The target is an effector-associated domain EAD1-containing protein.

Target sequence: MPPQDPWAALESALIEVYPFGPRDQEIWSRAGGDLSRLEFHSTGQAAWHSALRKLKQGGGGRSITFAALLKTALEDFSNHPILAAIQAP

Starting nanobody (VHH), with both chains numbered sequentially: QVKLEESGGGLVQAGGSLRLSCAASGSTFSIVFMGWFRQAPGKEREFVADIRWGTGRTYYADSVKGRFTIYRDNYKNTVYLQMNSLKPEDTAVYYCNAGDGTTYKQYWGQGTQVTVSS

The two are predicted to dock like this:
């Protein structure tokens, strides 16, 4: 069953697998984003929350979308139960 | 549990080279990526480079592109970082990290010191 709030599910899973935030493992850039468009935060949790809020508003880089970020994370963690269940809004 | 062991650090003059190694051991983990971060005193840990195990694709921080090369041993759970044209600002503790596709967690080594003198 897909999560009812795909943004909350994505945020929670990304914090788990990329604890340093959107810079972790170059995930944001690999998904088509631009790290220079993101605000600095001292924790990965705060950085992810801020980054996903910006993404929801259409920001964060030229090519990044919810679907692109999810796809990129699944390339790293293809069998993650939460990521695999998420459907793009 | 996965253990990561770094080696190859040391003291080198500016313009010199070092090669770091990181060997992964542990029973049943499935490598997704292995890579390197570094941390200078009083600074945040920063990404250096990694390699995706399935595709072999590599990623580098802008500050090291063209100077550092990451590669893996196809027969071992080992990743290497060749560091050329070293600068004093490369001085840091270098930490190996790896992503595990079974636990969905990242693992870290204890670190190896690299010191680049001017």

All structures and binding outcomes here are computed predictions about the interface, and none has been checked by experiment.

## Candidate 1: Y104I/Q106L

Put simply, Y104I/Q106L is predicted to make the binder stick less tightly than the reference, meaning the best design so far, here the starting nanobody. In the binder's CDR3 loop, Y104 lies against target F77, N79, H80 and P81 and hydrogen-bonds to the N79 backbone. Binder Q106 hydrogen-bonds to target D24, Q25 and the V17 backbone. Aliphatic side chains cannot supply these bonds, which may be why the candidate has no reliable pose.

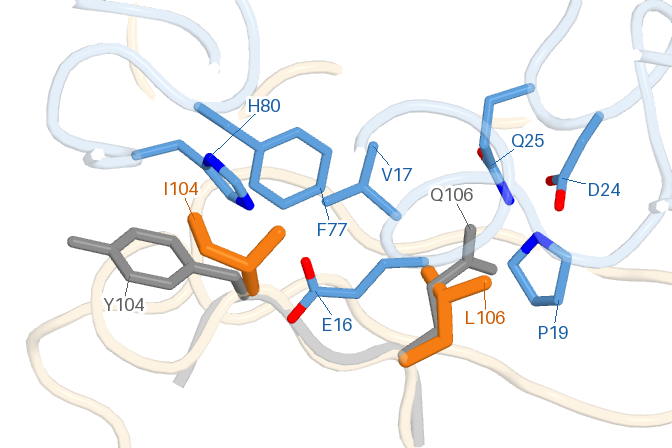
Y104I/Q106L laid onto the reference pose near target V17, D24, Q25 and F77, with old side chains gray, new ones orange and target residues blue. The close-ups each come from a single predicted structure, whose polar contacts are dashed; some don't hold up in repeat predictions, and the text doesn't count them.

## Candidate 2: R52K/Q106H

With R52K/Q106H, the binder underperforms the reference in the prediction. R52, in CDR2, forms a salt bridge with target D76, despite lying near the like-charged target R30. Lysine keeps the charge but lacks arginine's broad hydrogen-bonding head, while histidine at binder position 106 is polar but more rigid than glutamine. The complex is too uncertain to show which mutation matters.

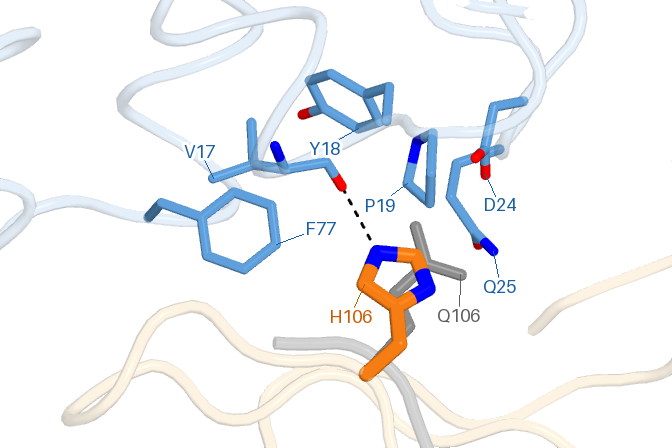
Q106H beside target V17, D24 and Q25.

## Candidate 3: V32A

V32A, when placed in the reference, shifts predicted binding unfavorably. V32, in CDR1, rests against target D76, and with alanine the binder has no well-defined placement. The likely cost is the close packing that valine's two methyl groups provide.

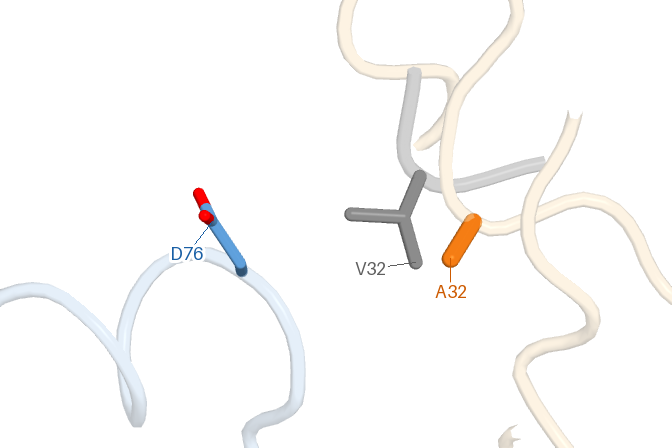
V32A next to target D76.

## Candidate 4: V32F/N97S

In the V32F/N97S candidate, the modelled association is weaker than in the reference. Phenylalanine puts a large ring where valine meets target D76, and serine shortens a CDR3 residue that only grazes target Q25. No dependable pose emerges. Together with V32A, this suggests that valine's size suits the site, although N97S may share the blame.

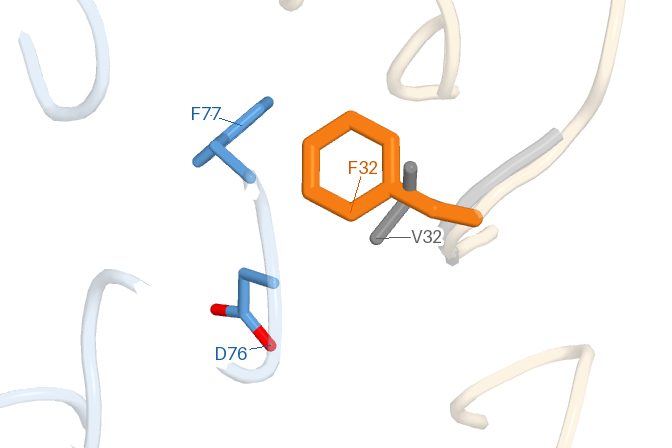
V32F laid onto the reference pose beside target D76 and F77.

## Candidate 5: F33Y/D50F

Swap in F33Y/D50F and the nanobody ends up a weaker predicted binder. F33, in CDR1, sits against target Q25 and F77, while D50, in CDR2, just reaches Q25. The mutations add a hydroxyl to one site and a bulky ring to the other. Crowding around target Q25 is plausible, but the new geometry is too uncertain to confirm it.

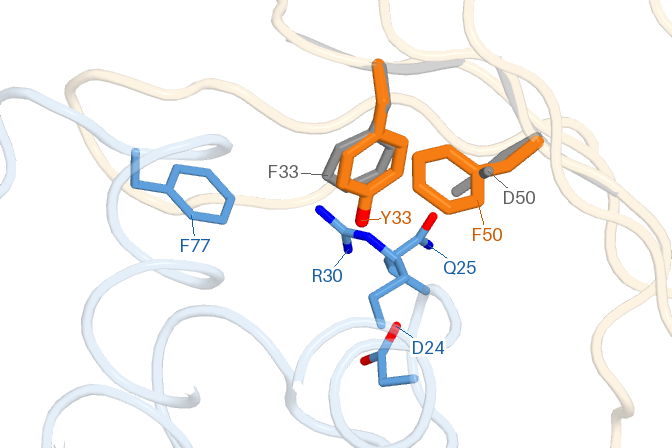
F33Y/D50F laid onto the reference pose near target Q25, R30 and F77.

## Candidate 6: N97L/Y104L

In short, N97L/Y104L is expected to loosen the binder's hold. Leucine replaces both the amide that brushes target Q25 and the tyrosine that covers target F77 and N79 to P81. The candidate cannot be placed with confidence. One reading is that hydrophobicity alone does not replace the shape and polar groups of these CDR3 residues.

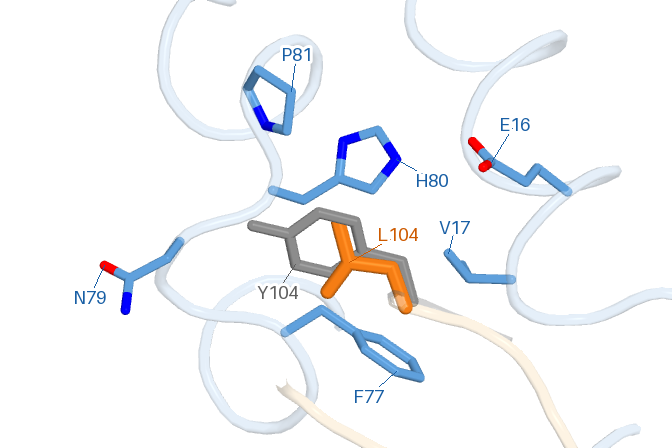
Y104L laid onto the reference pose by target F77, N79, H80 and P81.

## Candidate 7: F33Y/D50E

Assessed computationally, F33Y/D50E underperforms the reference. Binder position 50 keeps its negative charge near target Q25 and grows by only one methylene, yet the pose is again unreliable. Suspicion falls on F33Y, which is shared with candidate 5 and alters the ring facing target Q25 and F77, but neither candidate isolates it.

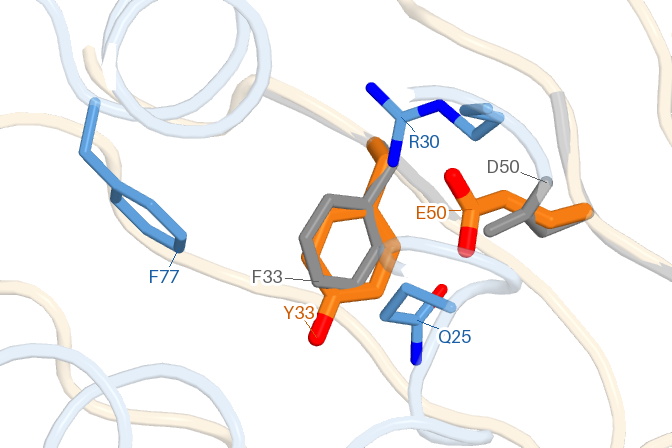
F33Y/D50E laid onto the reference pose near target Q25, R30 and F77.

## Candidate 8: T102G/Q106R

Placed in the reference, T102G/Q106R shifts predicted binding favorably. Binder R106 keeps the hydrogen bond to the target V17 backbone and the packing against Q25, and trades glutamine's hydrogen bonds with D24 and Q25 for a salt bridge with D24. Binder position 102 has no persistent contact before or after, and Y104 loses its bond to the target N79 backbone.

The new charge pair is the likeliest source of the gain, though glycine may also help by letting the loop bend. Both mutations are carried forward in the new reference.

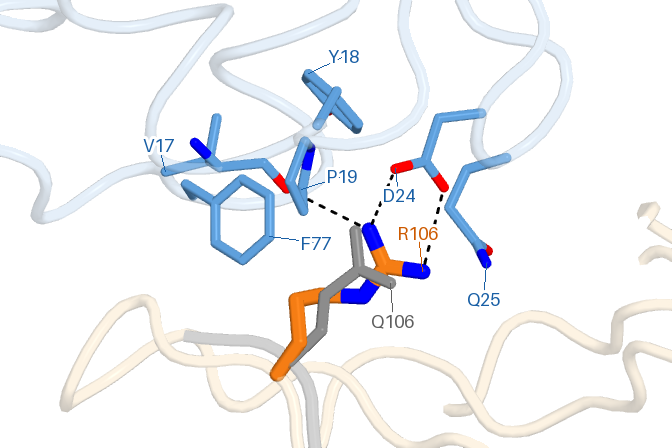
Q106R among target V17, P19, D24 and Q25.

## Candidate 9: Y59N

In the Y59N candidate, predicted binding is far stronger than in the reference. In CDR2, the tyrosine leans on target R30, whereas the asparagine lies against target E26. A small amide may fit more comfortably beside this acidic loop residue, but the exchange of contacts does not by itself explain so large a gain. Y59N joins the reference.

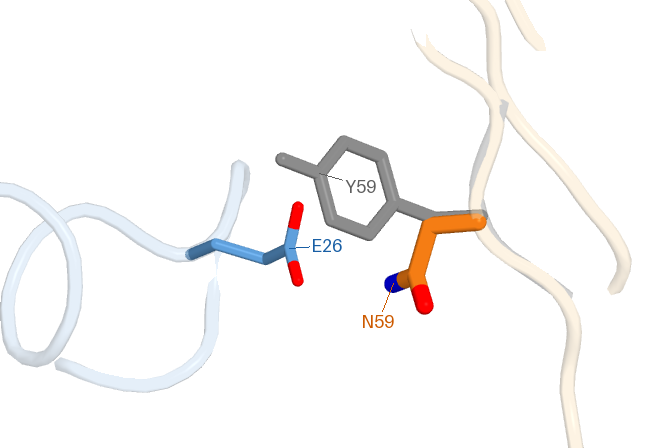
Y59N beside target E26, with the previous binder laid onto the new pose.

## Candidate 10: F33L

Swap in F33L and the computed binding ends up far weaker. Binder F33 presents a flat ring to target Q25 and F77, and with leucine no convincing complex is found. Since this mutation stands alone and preserves hydrophobicity, the ring's shape and area appear to be what the site needs.

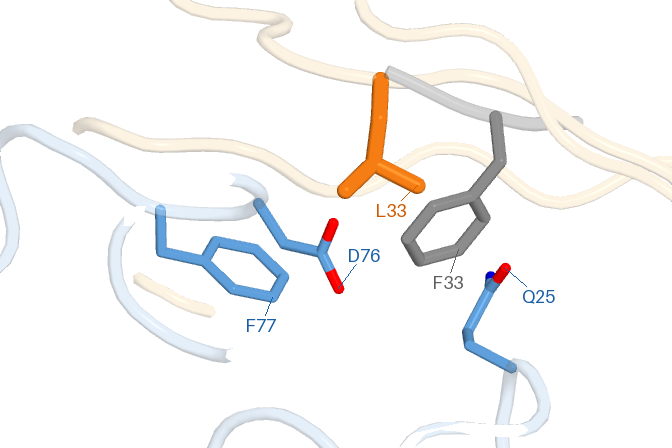
F33L near target Q25, D76 and F77.

## Candidate 11: F33Y/R57Y

Put simply, F33Y/R57Y makes the modelled binder stick far less tightly. Binder Y33 still meets target Q25 but no longer packs against F77. In CDR2, R57 gives up its salt bridge with target E26, and the tyrosine finds no lasting partner. Binder R106 also loses its hydrogen bond to the target V17 backbone. Any of these losses could contribute.

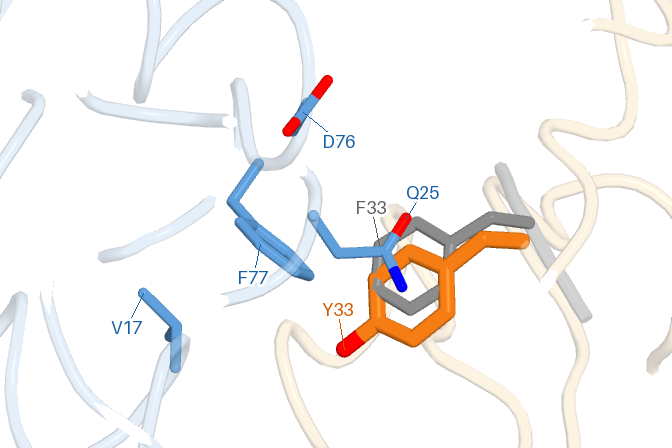
F33Y with target V17, Q25, D76 and F77.

## Candidate 12: R106M

With R106M, the binder falls far short of the reference in the prediction. In the reference, R106 pairs with target D24, hydrogen-bonds to the V17 backbone and lies along P19. Methionine is also long and flexible, but it has neither a charge nor a side-chain hydrogen-bond donor, and the pose becomes uncertain. This points to arginine's guanidinium group as an anchor.

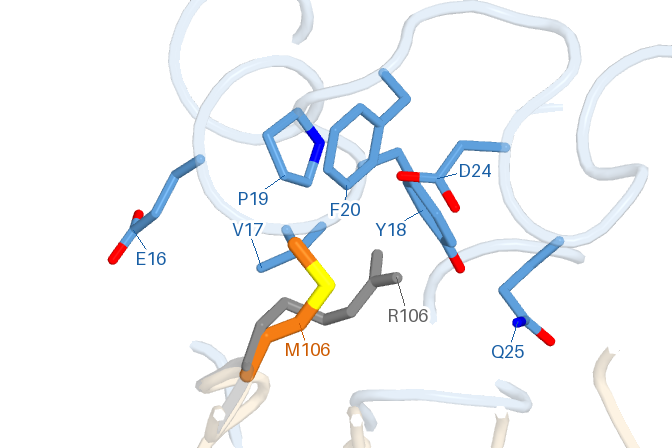
R106M laid onto the reference pose near target V17, P19 and D24.

## Candidate 13: F33L/D100E

F33L/D100E, introduced into the reference, shifts predicted binding sharply for the worse. The ring against target Q25 and F77 is removed, and a CDR3 acid that only skims F77 is lengthened. No trustworthy pose results. F33L alone is enough for a large loss, and D100E evidently does not rescue it.

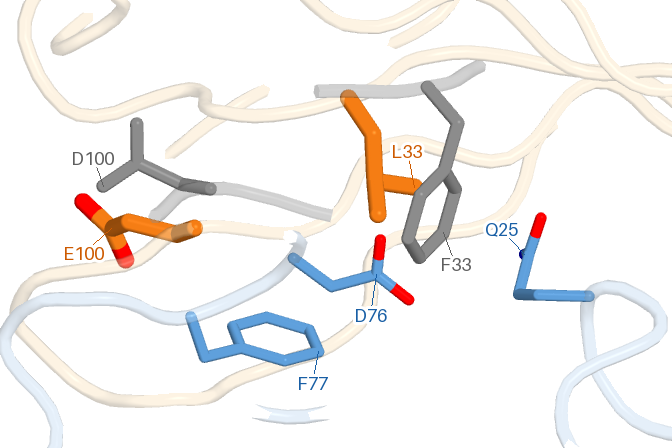
F33L/D100E near target Q25, D76 and F77.

## Candidate 14: R57K/Y104L

In the R57K/Y104L candidate, the computed association is far weaker than in the reference. Binder K57 retains the salt bridge with target E26. Binder L104 still touches target F77 and H80, exchanging P81 for N79. Such similar contacts do not explain the size of the loss, and they show that keeping the same partners is no guarantee of an equally good interface.

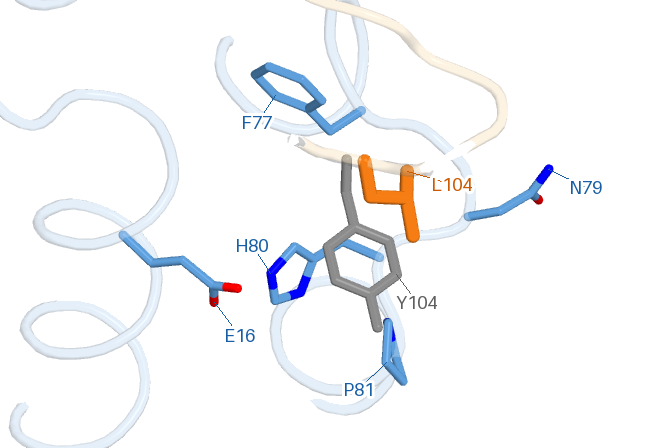
Y104L beside target F77, N79, H80 and P81.

## Candidate 15: G102Y/Y104G

Swap in G102Y/Y104G and the nanobody is expected to bind far more weakly. In effect, the tyrosine moves two places along CDR3. Glycine at 104 gives up the ring's packing against target F77, H80 and P81, while Y102, like the glycine before it, only grazes target N79. Packing appears to be lost with nothing gained in return.

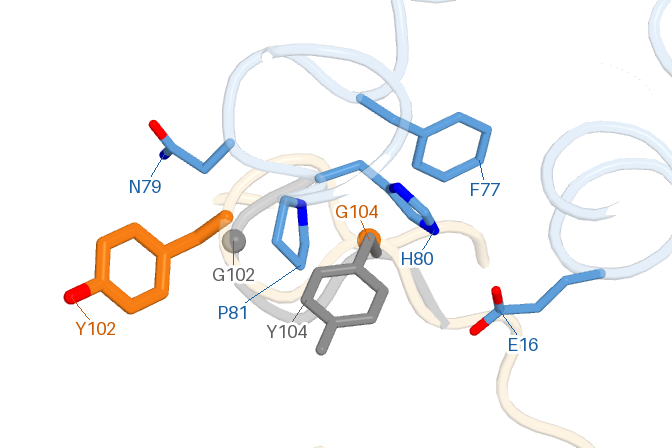
G102Y/Y104G near target F77, N79, H80 and P81.

## Candidate 16: R52L/R106Y

In short, R52L/R106Y is predicted to make the binder hold far less tightly. Leucine cannot reproduce R52's salt bridge with target D76 or its hydrogen bond to Q25, and tyrosine cannot reproduce R106's charge pair with target D24. The binding mode is left unresolved. Any relief from removing a positive charge near target R30 seems to be outweighed.

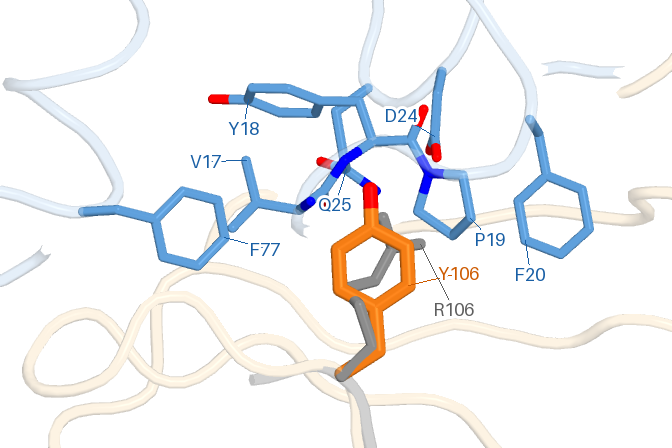
R106Y laid onto the reference pose near target V17, P19 and D24.

## Candidate 17: N59Y/G102Y

As modelled, N59Y/G102Y underperforms the reference. The restored binder Y59 lies against target E26, as the asparagine does, and Y102 adds a backbone hydrogen bond with target N79. These contacts offer no clear reason for the decline, although it agrees with the preference for asparagine seen in candidate 9.

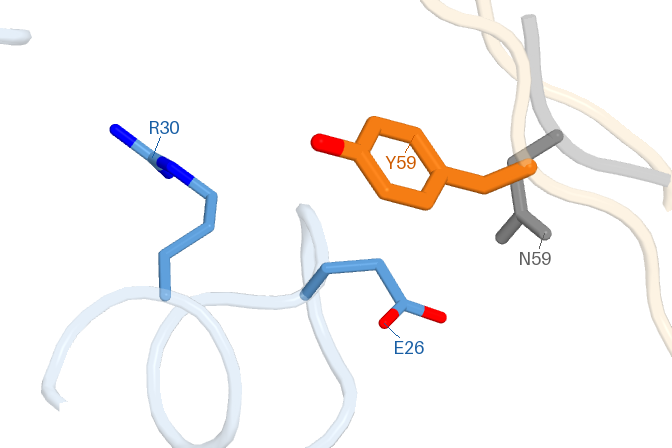
N59Y beside target E26 and R30.

## Candidate 18: G101A/Y104G

G101A/Y104G, when placed in the reference, shifts predicted binding favorably. Binder G101 only brushes the target, whereas A101 makes a backbone hydrogen bond with target S78 and a backbone-to-backbone bond with N79. G104 keeps only glancing contact where tyrosine covers target F77, H80 and P81. Elsewhere, binder R45 gains packing against target F20 and binder R106 against target F77, while N59 loses its packing against target E26.

Y104G also appears in candidate 15, which fares far worse than the same reference, so its neighbors matter. Alanine may favor a loop shape that brings the backbone to the target once the ring is gone, but neither mutation is tested alone. Both are kept.

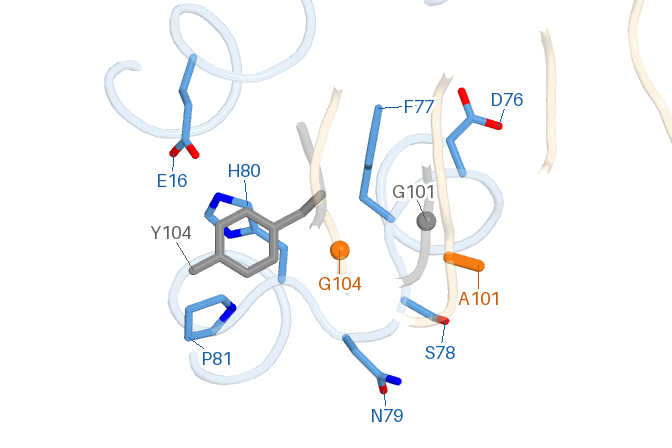
G101A/Y104G near target F77, S78, N79 and H80.

## The resulting design

Candidate 18 is the best design overall. It carries Y59N/G101A/T102G/Y104G/Q106R, has a confidently modelled interface and is predicted to bind far better than the starting nanobody.

Final sequence: QVKLEESGGGLVQAGGSLRLSCAASGSTFSIVFMGWFRQAPGKEREFVADIRWGTGRTNYADSVKGRFTIYRDNYKNTVYLQMNSLKPEDTAVYYCNAGDAGTGKRYWGQGTQVTVSS

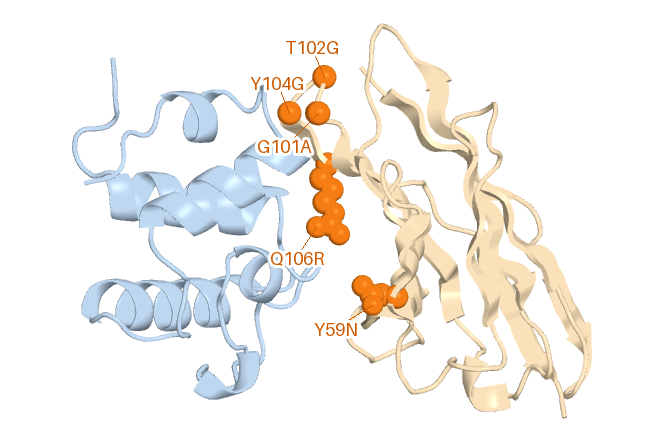
The whole final complex, with the target pale blue, the binder pale orange and side chains that differ from the start as orange spheres.

## What this target wants

The predictions favor positive side chains facing the target's acids: binder R106 at D24, R57 at E26 and R52 at D76. The evidence is most direct for R106, which also bonds to the target V17 backbone. Small polar residues complete this network, with binder N59 hydrogen-bonding to target E26 and binder D50 to target Q25.

For packing, they favor phenylalanine at binder position 33, against target Q25 and F77, and valine at 32, against target D76. Framework residues F37, R45 and W108 gather around target F20, though no mutation tests them. In CDR3, the small residues A101, G102 and G104 are favored as a set, with positions 101 and 102 making backbone hydrogen bonds to the target's S78–N79 loop.

The predictions disfavor an uncharged residue at binder position 106, leucine at 33, alanine at 32 and tyrosine at 59. On the weaker evidence of paired mutations, they also disfavor tyrosine at 33, larger residues at 32 or 50, replacing R52 or R57, and removing Y104 without compensating backbone contacts.